Biochemist: The target is the bacterial ATP-dependent Clp protease adapter protein ClpS: MAVQGELRENTKERIKEPKRFKVIMHNDDFTPMDFVVKVLKETFHKEEQEAVRLMYAVHQKGMAVVGVYSYDIASTKVKKVTAKARSLGYPFRLEIQE

The starting nanobody, numbered sequentially, is: QVQLQESGGGLVQAGGSLRLSCTTSGFTGRFTVDSWFRQAPGEEREFVGAIDSPGGRTDYADSVKGRFTISRDNAKNTFYLQMNSLKTEDTAVYYCARIWFLFRPGIANVWGQGTQVTVSS

Predicted starting complex, target first:
């Protein structure tokens, strides 16, 4: 009886909070700043002042975290932005990192 | 055609002050980073500081923080570098630059021609 109770309790003790994922924006030499600010405002819901700050951070430091989401939300945002960038000819790259 | 022109360089004694200007023309975009760089003889070009537009946020190299200030006057299409408490190691050719692409540091869409600043001891 104690063994069964311990096994059931141990199984239940493994429930964890859902993982959160960073979306990382990377610099390149071909993407206009106007596009980056537009993406940060429209897809990542940044106010303009914060969007410009993040864009500058990407320029200076090579990358910046632009949001933290569940995997499904991060993946959807990355796919949408990447498709828009490629349609305009930009090599703009977003990365999802735990 | 986008053009940048520096002015205000010269000779100044250590501890003194100097203000550089960069006059811009021909740009029509909304978002830029306007920067100052410098290059001493035999050295690579070094970042001094930047100001973004329209946000007005500034960033500075550690070697100049607290001594140099960047500002912008949009009515005159000009941004400035105010240099205070000058040291002999600040001697260099100073370049202004404008960026409207995401670019790595040290790359700009357009550069000025440079203005000499010489700080005597």
């Amino acid at each position: 009886m104690a063994v069964q109770g311990e096994l059931r309790e141990n199984t239940k003790e493994r429930i964890k909070e859902p993982k959160r994922f960073k979306v990382i924006m990377h610099n390149d030499d071909f993407t206009p700043m106007d596009f980056v600010v537009k993406v940060l405002k429209e897809t990542f819901h940044k106010e303009e002042q914060e969007a410009v700050r993040l864009m500058y951070a990407v320029h200076q430091k090579g990358m910046a975290v632009v949001g933290v989401y569940s995997y499904d939300i991060a993946s959807t945002k990355v796919k949408k932005v990447t498709a828009k960038a490629r349609s305009l000819g930009y090599p703009f790259r977003l990365e999802i990192q735990e | 055609q986008v053009q940048l022109q520096e002015s205000g360089g010269g000779l100044v004694q250590a501890g003194g002050s100097l203000r550089l200007s960069c006059t811009t023309s021909g740009f029509t975009g909304r978002f830029t980073v306007d920067s100052w760089f410098r290059q001493a003889p035999g050295e690579e070009r070094e970042f001094v500081g930047a100001i973004d537009s329209p946000g007005g946020r500034t960033d500075y190299a550690d070697s100049v923080k607290g001594r140099f200030t960047i500002s912008r006057d949009n009515a005159k299409n000009t941004f400035y570098l105010q240099m205070n408490s000058l040291k002999t190691e600040d001697t260099a050719v100073y370049y202004c630059a404008r960026i409207w692409f995401l670019f790595r540091p040290g790359i700009a869409n357009v550069w000025g021609q440079g203005t000499q600043v010489t700080v005597s001891s």

Structural biologist: All structures and binding outcomes here are computed predictions, not measurements.

Biochemist: The first mutant has R to E at position 30 in CDR1 and F to V at position 103 in CDR3. The starting binder has no reliable pose, so its contacts are unknown. Do these mutations improve or worsen binding?

Structural biologist: They worsen predicted binding. The mutant can't be placed reliably either, and I can't separate the charge reversal from the lost ring.

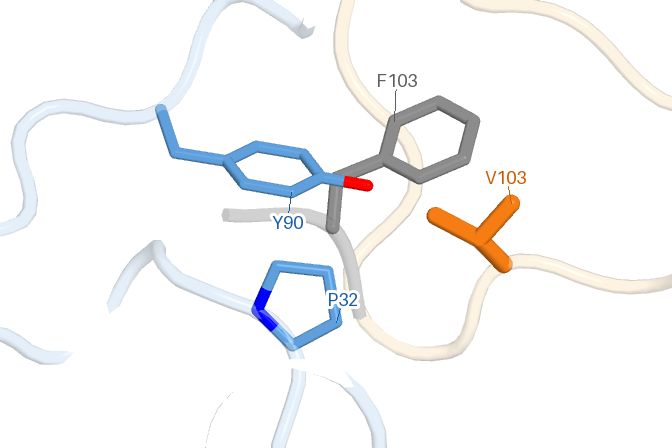
F to V at position 103 near target P32 and Y90, with the old binder overlaid on the new pose (old side chain gray, new orange, target blue). Only one of the repeated predictions is pictured each time, with dashes for its possible hydrogen bonds; the text counts only contacts that most of the models share.

Biochemist: Does D to Y at position 59 in CDR2, with L to W at position 102 in CDR3, strengthen the binder's hold?

Structural biologist: No, modelled binding gets weaker. Both add aromatic bulk, but where it goes is uncertain.

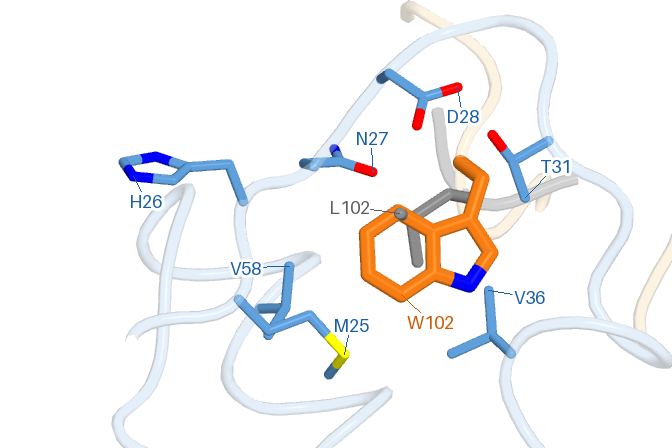
L to W at position 102, near target N27, V36 and V58.

Biochemist: Would P to V at position 105 in CDR3 make binding weaker or stronger?

Structural biologist: Probably neither; the predictions are roughly equal, so proline stays. Valine rests against target Q60 without evident benefit.

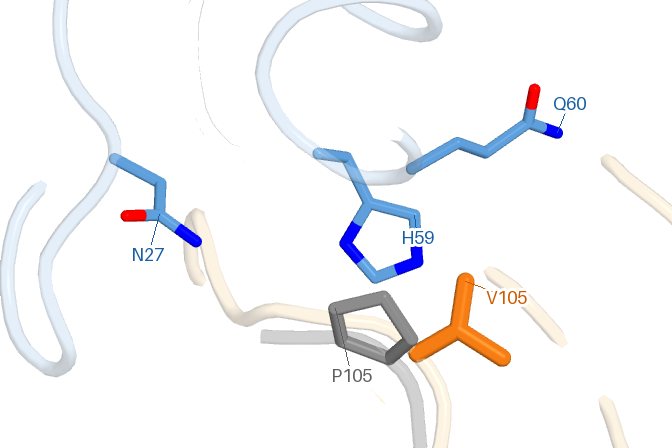
P to V at position 105, near target N27, H59 and Q60.

Biochemist: Does L to R at position 102 strengthen binding?

Structural biologist: No, predicted binding weakens. A charge may suit this position poorly, though there is no trustworthy pose to check.

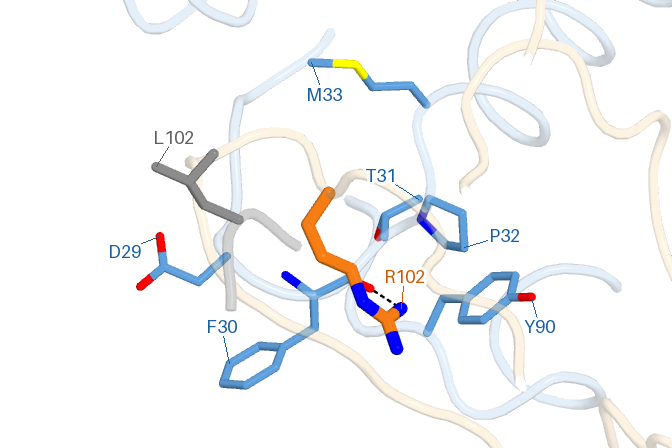
L to R at position 102 near target F30, T31 and P32, with the old binder overlaid on the new pose.

Biochemist: If a mutant with F to T at position 101 in CDR3 were built, would it beat the starting design?

Structural biologist: Most likely, yes, by the prediction, and it becomes the running best. Threonine hydrogen-bonds to the backbone of target D29 and lies against F30 and T31. A small side chain with a hydroxyl probably fits this target loop better than a phenyl ring.

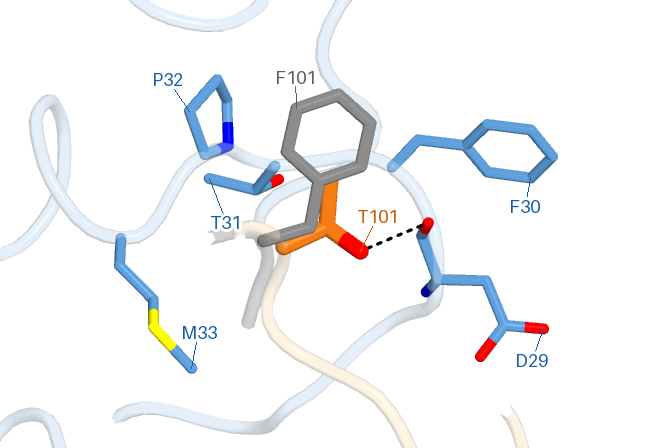
F to T at position 101, near target D29, F30 and T31.

Biochemist: Binder L102 now nestles among target N27, T31, V36, V58 and F92, with backbone hydrogen bonds to D28 and T31. Does L to F at position 102 improve or worsen binding?

Structural biologist: It worsens predicted binding greatly, and the pose becomes uncertain. The flat ring may match this largely hydrophobic pocket less well than branched leucine.

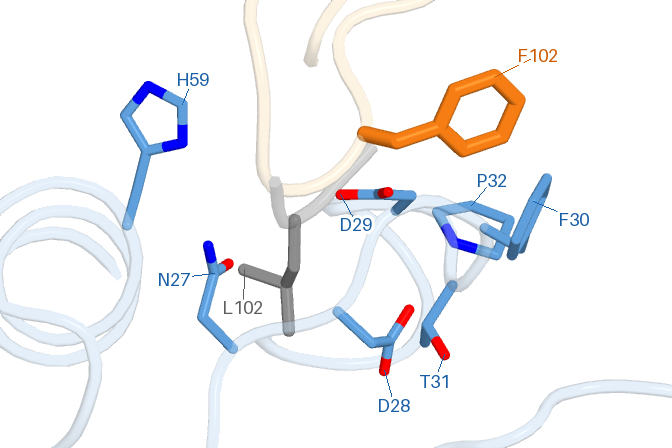
L to F at position 102, near target N27, D28 and T31.

Biochemist: Does T to I at position 101, replacing the side chain bonded to target D29, tighten the hold?

Structural biologist: No, computed binding is far weaker, with no dependable pose. Isoleucine is also beta-branched but lacks the hydroxyl, suggesting that the hydrogen bond matters.

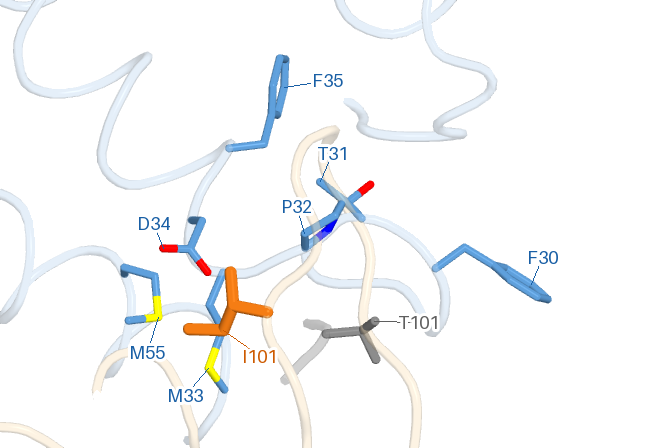
T to I at position 101, overlaid on the earlier pose near target F30, T31 and P32.

Biochemist: Binder I99 in CDR3 touches target H59. Would I to M at position 99 bind weaker than the running best, or stronger?

Structural biologist: Probably neither; they are predicted about equal, so isoleucine stays. Methionine still touches H59, though binder V33 loses target Y56. Either hydrophobic chain seems adequate.

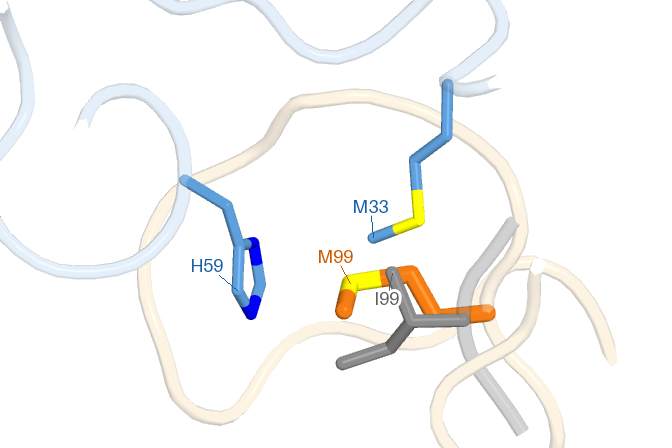
I to M at position 99, near target M33 and H59.

Biochemist: Back in the pocket lined by target V36, V58 and F92, does L to W at position 102 alone strengthen binding?

Structural biologist: No, predicted binding stays about the same, and leucine is kept. Tryptophan additionally reaches target M25, H26 and M55 but loses the backbone bond to D28. Elsewhere, binder F31 gains a hydrogen bond to target D34 while binder T32 loses one to target Y56, and some packing shifts. Gains and losses may cancel. Since tryptophan is tolerated, size alone can't explain phenylalanine's result.

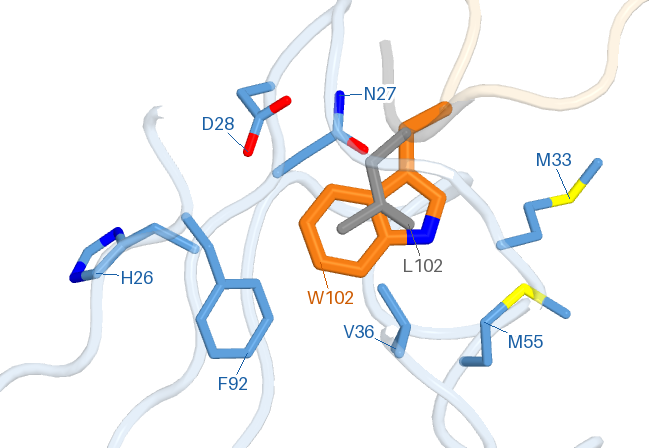
L to W at position 102, near target H26, V36, M55 and F92.

Biochemist: Binder I99 meets target H59, while binder R104 only grazes target N27 and D29. Would I to W at position 99 with R to S at position 104 beat the running best?

Structural biologist: Probably not; it is predicted to fall far short, with no clear pose. Tryptophan might crowd H59, but neither mutation is isolated here.

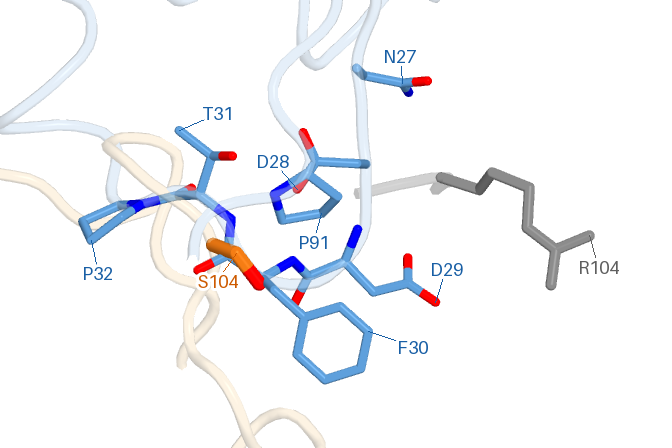
R to S at position 104, overlaid on the earlier pose near target N27 and D29.

Biochemist: Binder D52 in CDR2 lies against target Y56, and binder L102 fills the pocket. Does D to I at position 52 with L to R at position 102 improve or worsen binding?

Structural biologist: It worsens modelled binding and leaves the placement unsure. Burying arginine's charge is plausibly costly, consistent with its earlier result, though position 52 may contribute.

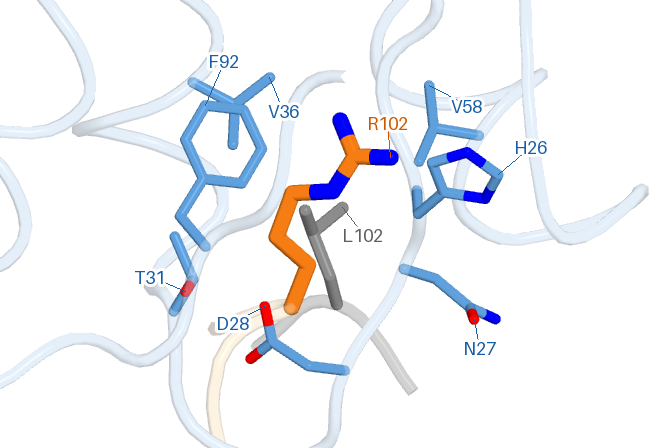
L to R at position 102, overlaid on the earlier pose near target V36, V58 and F92.

Biochemist: Do D to S at position 52 and I to F at position 99, beside target Y56 and H59 respectively, strengthen the hold?

Structural biologist: No, predicted binding gets much weaker, without a credible pose. Both mutants with a ring at 99 fare badly, hinting at limited room, but each carries a second mutation.

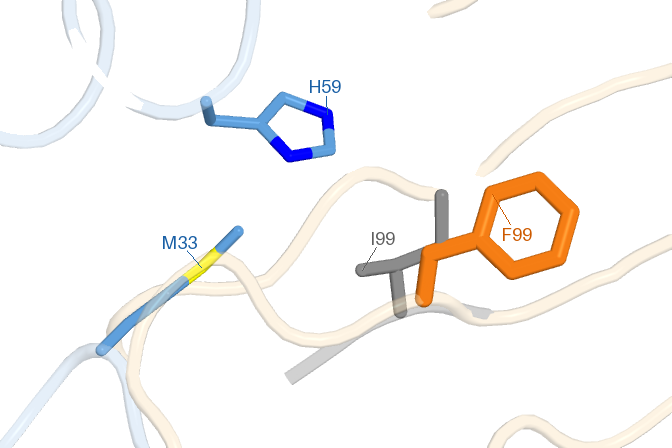
I to F at position 99, overlaid on the earlier pose near target M33 and H59.

Biochemist: Binder F31 in CDR1 sits on the target's helices, against M33, D34, V37, V52 and M55. Would F to Y at position 31 bind weaker or stronger?

Structural biologist: Stronger, according to the prediction, and this becomes the running best. The ring keeps those contacts except M33, and the residue adds hydrogen bonds to target E48 and, through the backbone, D34. Binder T101 also picks up packing against target D29. Tyrosine probably suits a hydrophobic patch with an acidic rim that can accept its hydroxyl.

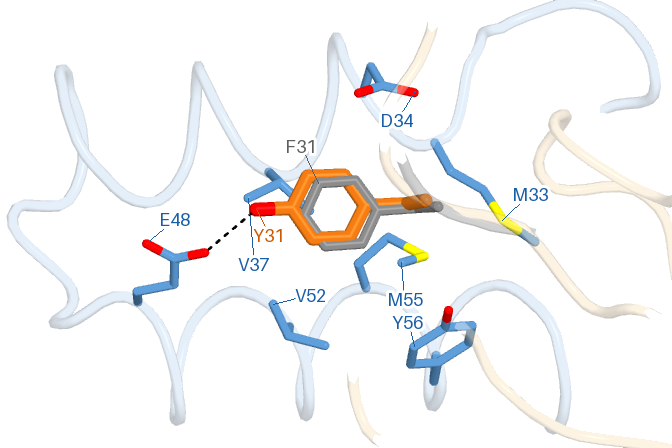
F to Y at position 31, near target D34, V37, E48 and V52.

Biochemist: Binder T32 makes a backbone hydrogen bond to target Y56. Binder F103 makes them to target D28 and H59, and touches D29. Do T to F at position 32 and F to I at position 103 strengthen binding?

Structural biologist: Yes, predicted binding strengthens greatly, and both are carried forward. The two positions keep their contacts, while binder T101 loses its packing against target D29. The contacts don't explain the gain, and neither mutation can take sole credit.

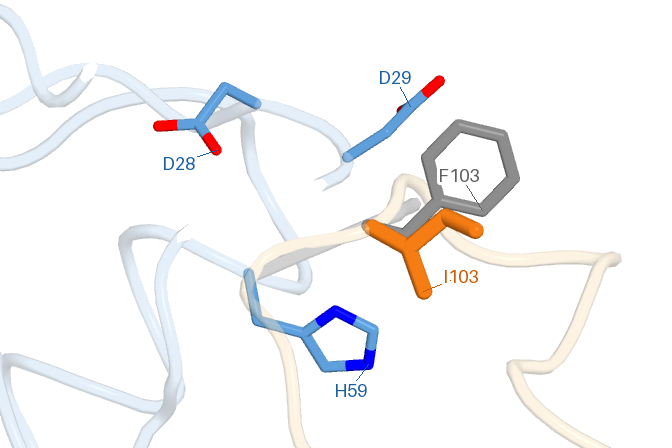
F to I at position 103, near target D28, D29 and H59.

Biochemist: Binder T101 still bonds to target D29's backbone and touches F30, T31 and P32. If built, would T to Y at position 101 beat the running best?

Structural biologist: Probably not; it is expected to fall far short. Tyrosine lies against all four residues, and binder I99 gains contact with target H59, but the D29 hydrogen bond disappears. The hydroxyl apparently needs threonine's short reach.

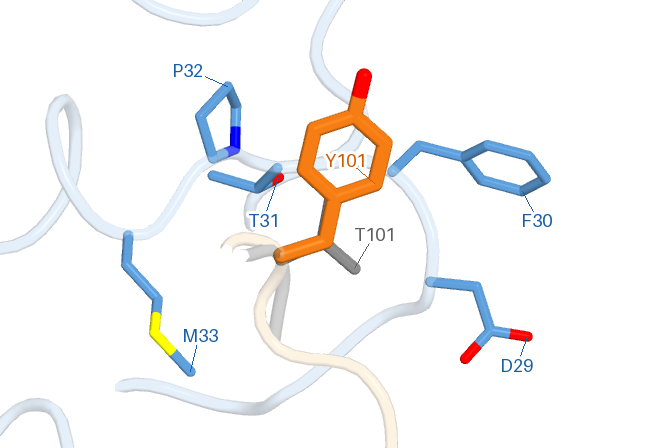
T to Y at position 101, near target D29, F30, T31 and P32.

Biochemist: Binder R30 has a salt bridge with target E48 and a backbone hydrogen bond to D34. Binder R104 just brushes target N27, D29 and H59. Do R to K at position 30 and R to S at position 104 improve or worsen binding?

Structural biologist: Neither; the prediction looks neutral, so both arginines stay. Lysine preserves both interactions, and serine skims N27 and H59. Either positive residue seems to serve at 30, while 104 probably contributes little.

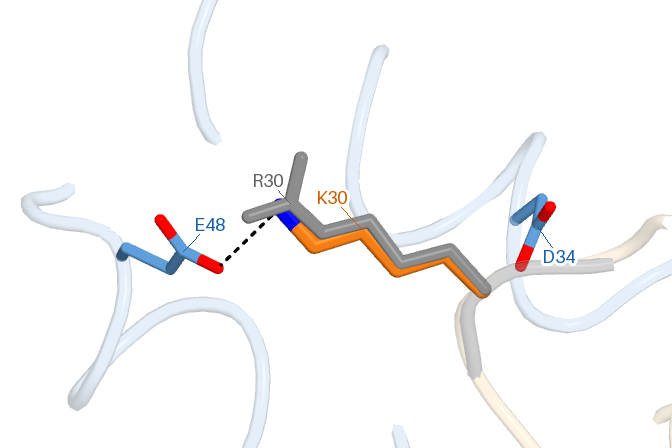
R to K at position 30, near target D34 and E48.

Biochemist: Binder W100 in CDR3 pairs backbone to backbone with target M33. Does W to T at position 100 strengthen the hold?

Structural biologist: No, computed binding gets weaker. The backbone bond survives and binder I99 gains contact with target H59, so the contacts don't account for it. Perhaps tryptophan supports the loop's shape.

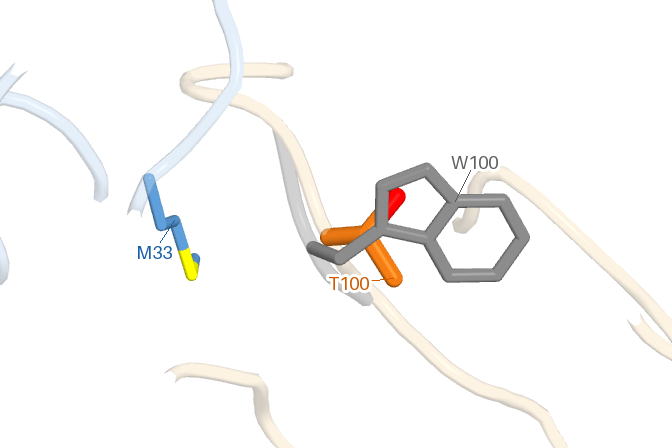
W to T at position 100, near target M33.

Biochemist: Binder F32 bonds to target Y56, and binder I103 engages target D28, D29 and H59. Would F to L at position 32 with I to Y at position 103 bind weaker or stronger?

Structural biologist: Much weaker, the prediction says, although those contacts all persist. This again puts a non-aromatic residue at 32 and a ring at 103, which might alter loop conformation, but I can't say which matters.

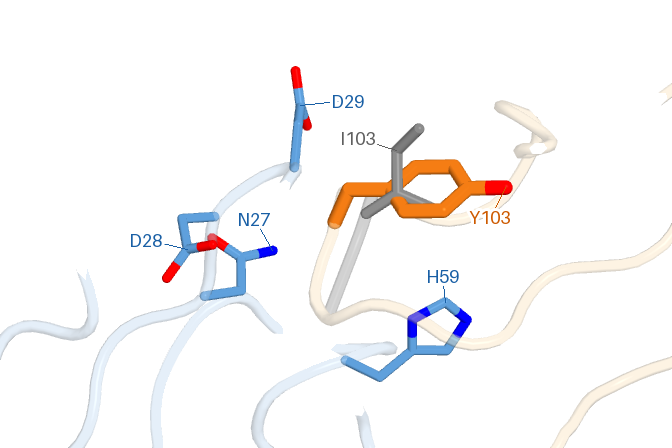
I to Y at position 103, near target D28, D29 and H59.

Biochemist: Binder W100 and I103 pair with the backbones of target M33 and D28. Do W to I at position 100 and I to P at position 103 strengthen binding?

Structural biologist: No, predicted binding drops sharply. Isoleucine keeps the M33 bond. Proline touches target D29 and H59 but loses the hydrogen bonds to D28 and H59. Among other shifts, binder L102 and P105 lose packing against target T31 and Q60. Proline's rigidity and missing amide hydrogen probably disrupt the pairing, though removing tryptophan may also cost something.

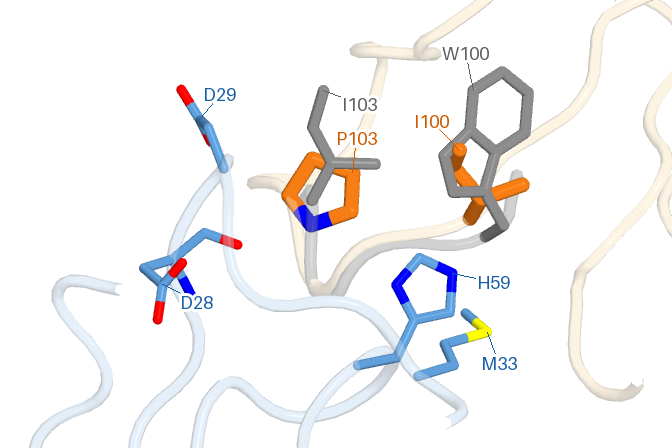
I to P at position 103 and W to I at position 100, near target D28, D29, M33 and H59.

Biochemist: Which design comes out best overall?

Structural biologist: The one combining F to Y at position 31, T to F at position 32, F to T at position 101 and F to I at position 103. It has a confidently modelled interface and far better predicted binding than the start: QVQLQESGGGLVQAGGSLRLSCTTSGFTGRYFVDSWFRQAPGEEREFVGAIDSPGGRTDYADSVKGRFTISRDNAKNTFYLQMNSLKTEDTAVYYCARIWTLIRPGIANVWGQGTQVTVSS

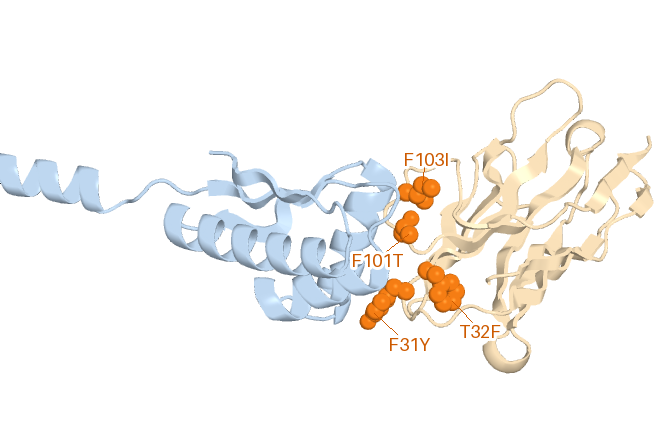
The final complex, with the target pale blue, the binder pale orange and side chains that differ from the start as orange spheres.

Biochemist: What does this target want from a binder?

Structural biologist: The predictions favor a CDR3 whose backbone pairs with target D28, T31 and M33. It carries tryptophan at 100, threonine's short hydroxyl side chain at 101, and leucine at 102 for the hydrophobic pocket, where tryptophan is also tolerated. In CDR1, they favor tyrosine at 31 and accept either arginine or lysine at 30, with both positions engaging target E48. Phenylalanine at 32 and isoleucine at 103 are favored as a pair.

They argue against isoleucine or aromatics at 101, phenylalanine or arginine at 102, and threonine at 100. Rings at 99, a negative charge at 30, and proline or tyrosine at 103 also look risky, though that evidence comes only from double mutants.